Biochemist: Which surface of the target does this nanobody cover? The target is an XkdX family protein from Clostridium perfringens, and numbering runs sequentially along each chain.

Target: MAYELCKFQIQGGNYNKKEMEENLILFKMTNQLTSQQYLELYNMINPVVIAQPKVEESNVVVTPTETKVIEPQA

Starting nanobody: EVQLLESGGGEVQPGGSLRLSCAASGFTLSNYHMSWYRQAPGKQREWVSVIGRYGLTIYAESVKGRFTISRDNAKNTLYLQMSSLRAEDTAVYYCARADDEDEDNYWLSWGQGTLVTVKP

Structural biologist: A mostly helical patch, where the target's hydrophobic I25, L26, F27 and M29 lie between acidic E19 and E22 and basic K28. The binder's CDR1 and CDR2 cover the area around E22 and L26, while CDR3 reaches I25, K28 and M29. Every structure and binding outcome here is computed, with nothing measured.

Biochemist: What does the first trial, D100->Y with W107->P, do?

Structural biologist: The pair is predicted to boost binding and joins the parent sequence, the best design so far. Neither CDR3 position contacts the target consistently, before or after, so the contacts neither explain the gain nor assign it to one replacement.

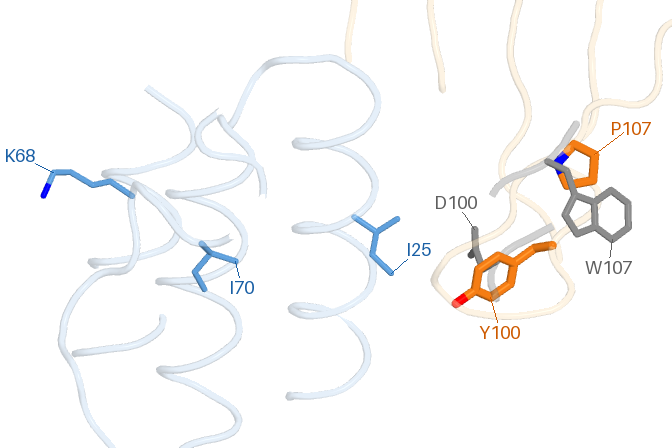
D100->Y and W107->P with target I25, K68 and I70; old side chains are gray, new ones orange and target residues blue. These views use one predicted model apiece and draw its polar contacts as dashes; the discussion ignores those that don't recur across predictions.

Biochemist: And Y54->L, in CDR2?

Structural biologist: That is predicted to diminish binding. The tyrosine rests against target E19 and E22, whereas the leucine variant has no reliable placement. The broad ring may matter, and Y54 stays.

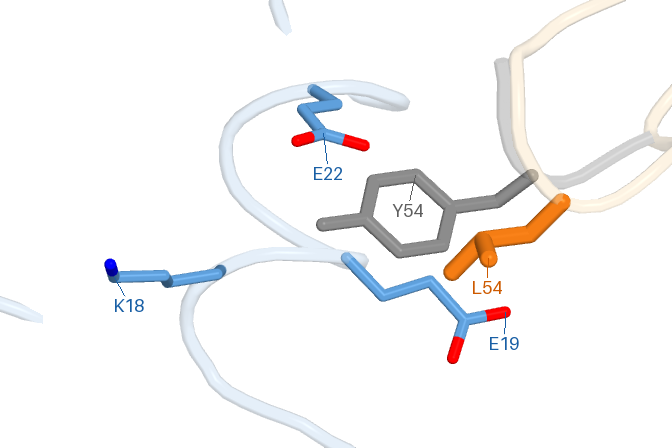
Y54->L with target K18, E19 and E22.

Biochemist: What about a positive charge, Y54->K?

Structural biologist: Predicted binding diminishes sharply. Lysine could in principle pair with the target glutamates that tyrosine touches, but no dependable complex emerges. Charge alone seems a poor substitute.

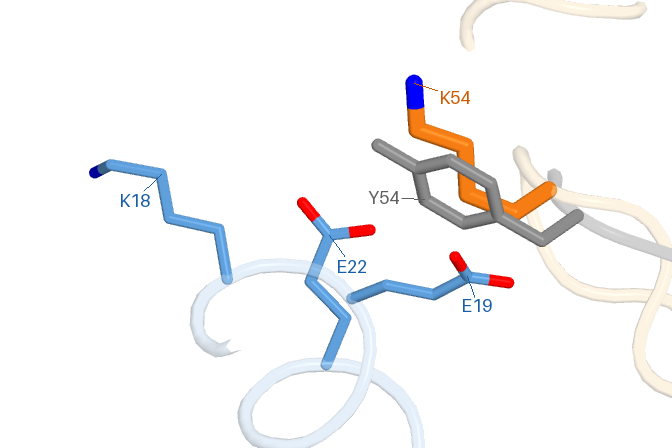
Y54->K with target K18, E19 and E22.

Biochemist: How does Y54->R fare?

Structural biologist: It diminishes predicted binding too, though less than lysine. Arginine's flat tip might partly mimic a ring, but its position is too uncertain to tell.

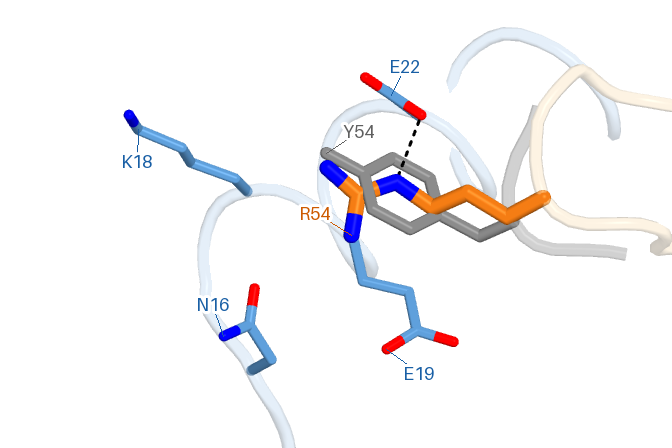
Y54->R with target N16, K18, E19 and E22.

Biochemist: What happens with A98->I, in CDR3?

Structural biologist: It is predicted to boost binding greatly and is carried forward. Alanine has no lasting target contact, while isoleucine reaches target M29, probably burying more of that hydrophobic side chain. The gain comes despite binder R53 approaching the similarly charged target K18.

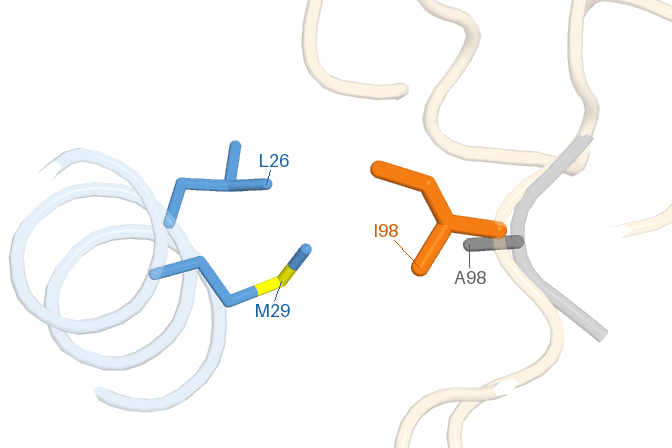
A98->I with target L26 and M29, the old binder overlaid on the new pose.

Biochemist: And H33->P, in CDR1?

Structural biologist: This boosts predicted binding and enters the parent sequence. Proline gives up histidine's hydrogen bond to target E22 but still touches E22 and L26. Binder R53 now settles against E22, adds a backbone hydrogen bond with it and leaves target K18. The smaller residue may give R53 room to sit better.

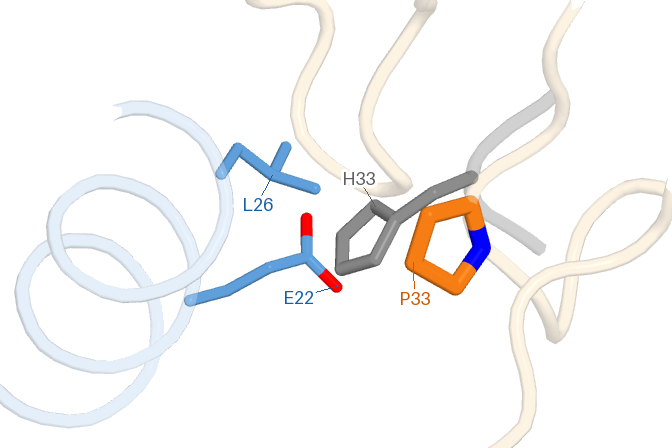
H33->P with target E22 and L26.

Biochemist: What does L108->A do in CDR3?

Structural biologist: Binding is predicted to diminish, so L108 remains. Leucine only grazes target M29, yet with alanine that contact disappears and the binder shifts. Its D104 loses a salt bridge to target K28, and its Y106 leaves target I25. The leucine may support the loop's shape.

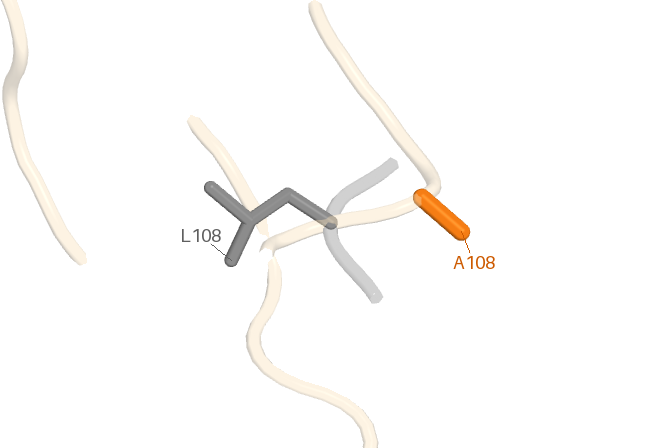
L108->A, the old binder overlaid on the new pose.

Biochemist: How about L56->Y, in CDR2?

Structural biologist: The replacement is predicted to diminish binding greatly. Leucine fits against target N23, L26 and F27. Tyrosine loses L26, and binder I58 loses target Q32, suggesting that the ring is too bulky here.

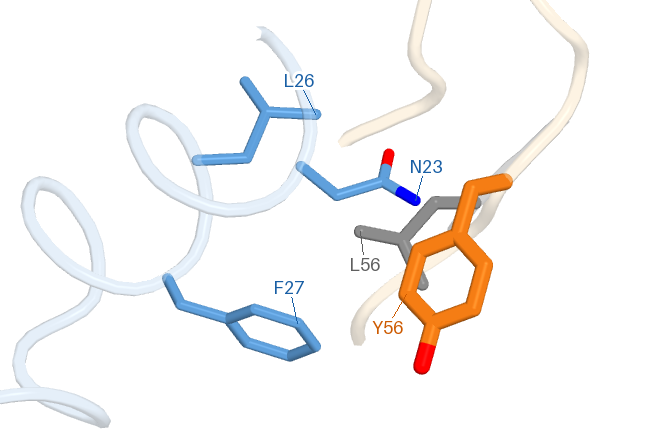
L56->Y with target N23, L26 and F27.

Biochemist: What if Y54->R comes with Y106->L, in CDR3?

Structural biologist: Together they strongly diminish predicted binding. In the parent sequence, Y54 now spans target K18, E19 and E22, but arginine keeps only E19. Binder L56 also loses target L26, although binder V50 gains it. Leucine at 106 preserves the contacts with target I25 and M29, so suspicion falls on position 54, though this trial cannot separate the two.

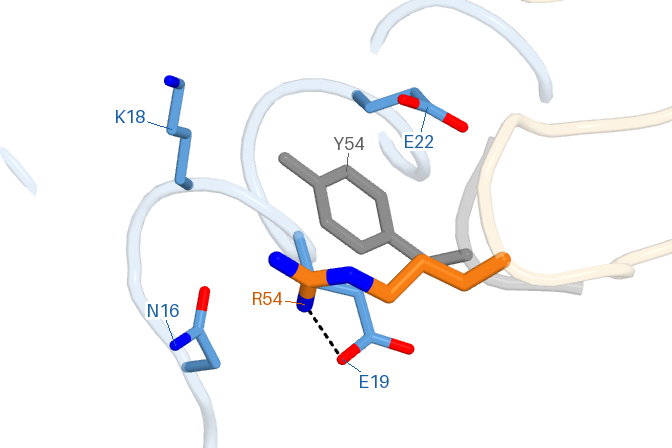
Y54->R with target N16, K18, E19 and E22.

Biochemist: And R53->S, in CDR2, with Y106->P?

Structural biologist: That combination is predicted to diminish binding. Serine hydrogen-bonds to target E22 but lacks arginine's salt bridge and packing, while proline keeps target M29 and loses I25. Binder Y100 gains contact with E22, apparently without making up the difference. Either replacement could be responsible.

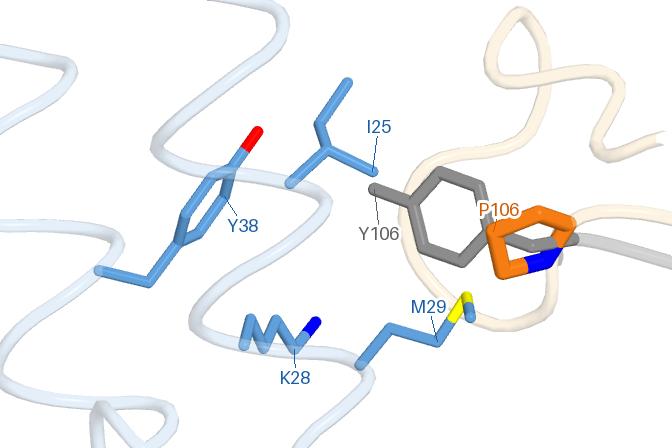
Y106->P with target I25, K28, M29 and Y38.

Biochemist: What about R53->Q alone?

Structural biologist: Predicted binding is essentially unchanged, and the parent sequence keeps arginine. Glutamine retains the packing and backbone hydrogen bond with target E22, trading the salt bridge for another hydrogen bond. A long polar side chain seems sufficient, even without charge.

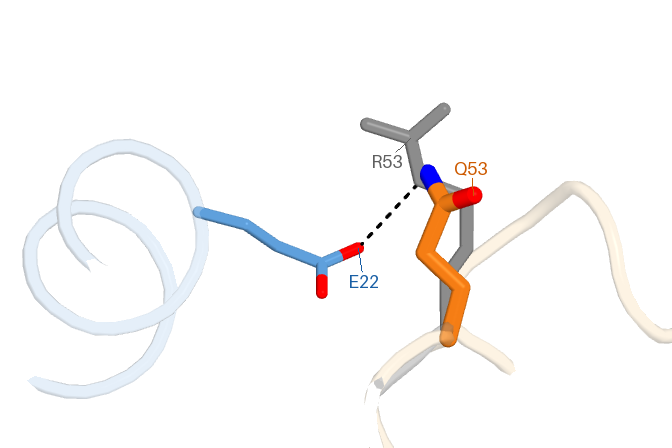
R53->Q with target E22.

Biochemist: How does the trial of Y100->N with D104->L turn out?

Structural biologist: It diminishes predicted binding. Y100 by now lies against target I25, whereas asparagine only brushes M29. Leucine at 104 exchanges the salt bridge to target K28 for contact with M29 and T30. Binder Y106 also loses I25 and M29, and binder P33 loses target E22. The new contacts seem not to offset the losses, but neither replacement can be blamed alone.

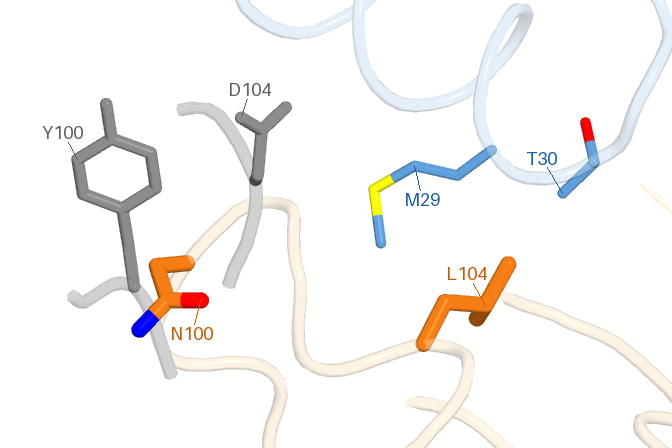
D104->L and Y100->N with target M29 and T30, the old binder overlaid on the new pose.

Biochemist: And Y54->L together with Y100->D?

Structural biologist: Binding is predicted to diminish steeply. The two tyrosines cover target K18, E19, E22 and I25, and without them the complex is too uncertain to read contacts from. Leucine at 54 is already unfavorable alone, and an aspartate near the acidic patch may add to the cost.

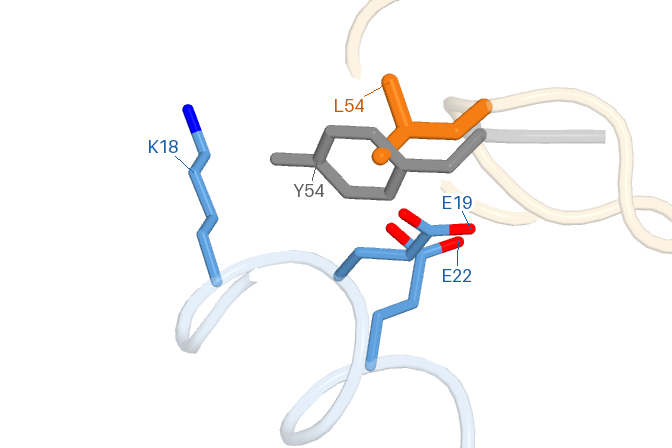
Y54->L with target K18, E19 and E22.

Biochemist: What does Y54->N give?

Structural biologist: Greatly diminished binding is the prediction. Asparagine touches target E19 and hydrogen-bonds to N23, but gives up K18 and E22. Binder P33 and L56 also lose target E22 and L26, respectively. One hydrogen bond apparently cannot replace the ring's coverage.

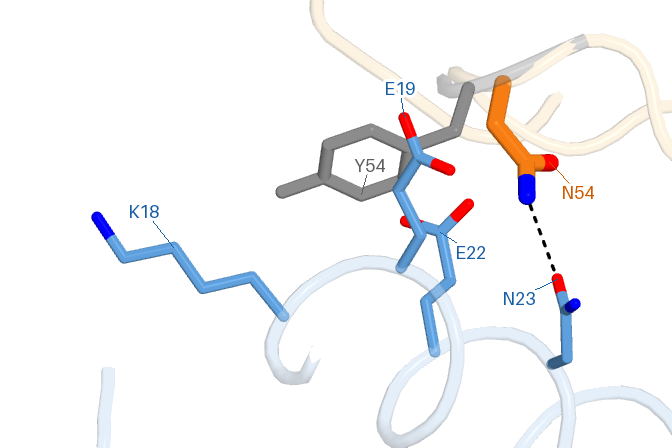
Y54->N with target K18, E19, E22 and N23.

Biochemist: What about P107->W, restoring the starting residue?

Structural biologist: It is predicted to boost binding and is kept. Neither residue holds a consistent target contact, so the effect looks indirect, perhaps through loop shape. The binder shifts, and its Y100 gains a hydrogen bond to target E22 and packing against E22 and M29, while its P33 leaves E22 and its Y106 leaves target I25. This hints that D100->Y drives the first trial's gain, although the surrounding sequence differs.

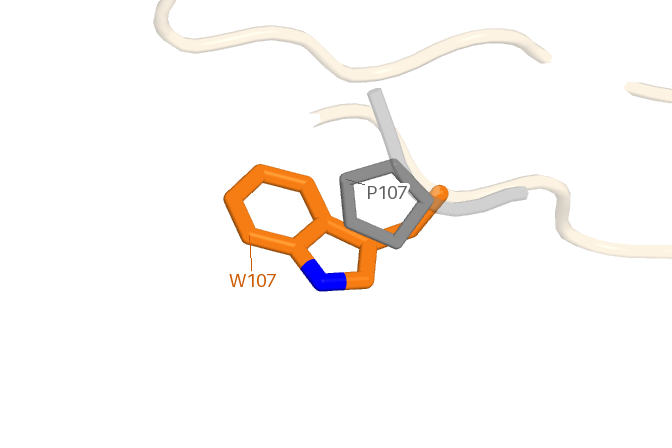
P107->W in close-up.

Biochemist: And L56->W?

Structural biologist: Predicted binding diminishes greatly, so leucine stays. Tryptophan keeps target N23 and F27 and reaches Q9, but loses L26, which binder V50 picks up. As the binder moves, its I58 leaves target Q32, its Y100 leaves target M29, and its E103 loses a hydrogen bond to target Y38. As with tyrosine, excess bulk is the likely cause.

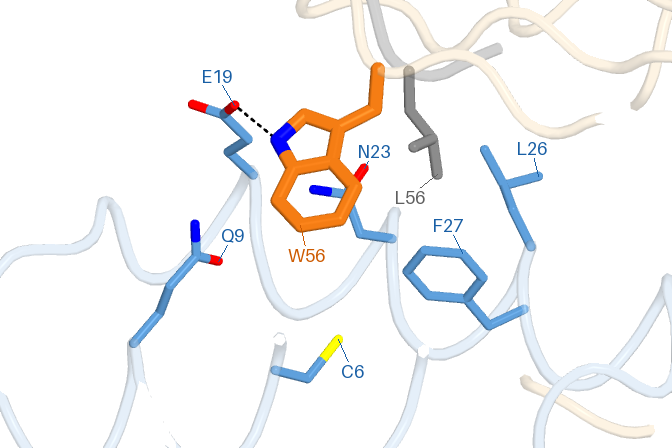
L56->W with target C6, Q9, E19, N23, L26 and F27.

Biochemist: Which variant ranks highest overall?

Structural biologist: The one carrying H33->P, A98->I and D100->Y, which together are predicted to boost binding greatly over the start, with a confidently modelled interface.

Its sequence: EVQLLESGGGEVQPGGSLRLSCAASGFTLSNYPMSWYRQAPGKQREWVSVIGRYGLTIYAESVKGRFTISRDNAKNTLYLQMSSLRAEDTAVYYCARIDYEDEDNYWLSWGQGTLVTVKP

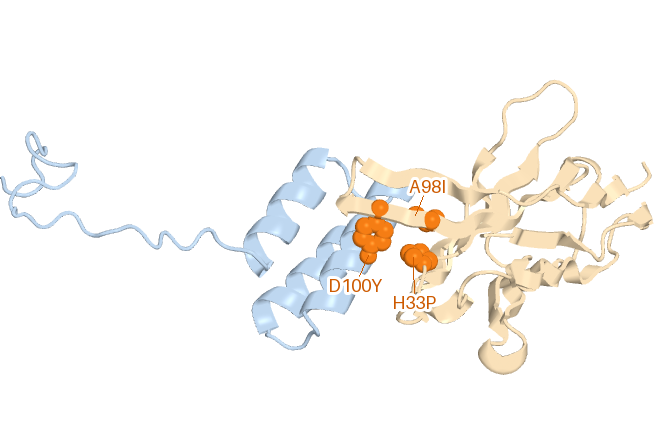
The whole final complex, with the target pale blue, the binder pale orange and side chains that differ from the start as orange spheres.

Biochemist: So what does this target want from a binder?

Structural biologist: The predictions favor snug hydrophobic cover of target L26, F27 and M29, with polar partners for E22 and K28. In the binder's CDR2, that means tyrosine at 54 across target K18, E19 and E22, leucine at 56 alongside I58, and arginine or glutamine at 53 to engage E22. In CDR1, compact proline is preferred to histidine at 33.

In CDR3, they favor isoleucine at 98 against target M29, and tryptophan at 107 and leucine at 108, probably as loop supports. Binder Y100, D104 and Y106 also look worth keeping, though that evidence comes from paired replacements.

They disfavor large aromatics at 56, trimming 108 to alanine, and swapping the ring at 54 for an aliphatic, small polar or positive side chain, even with target glutamates close by.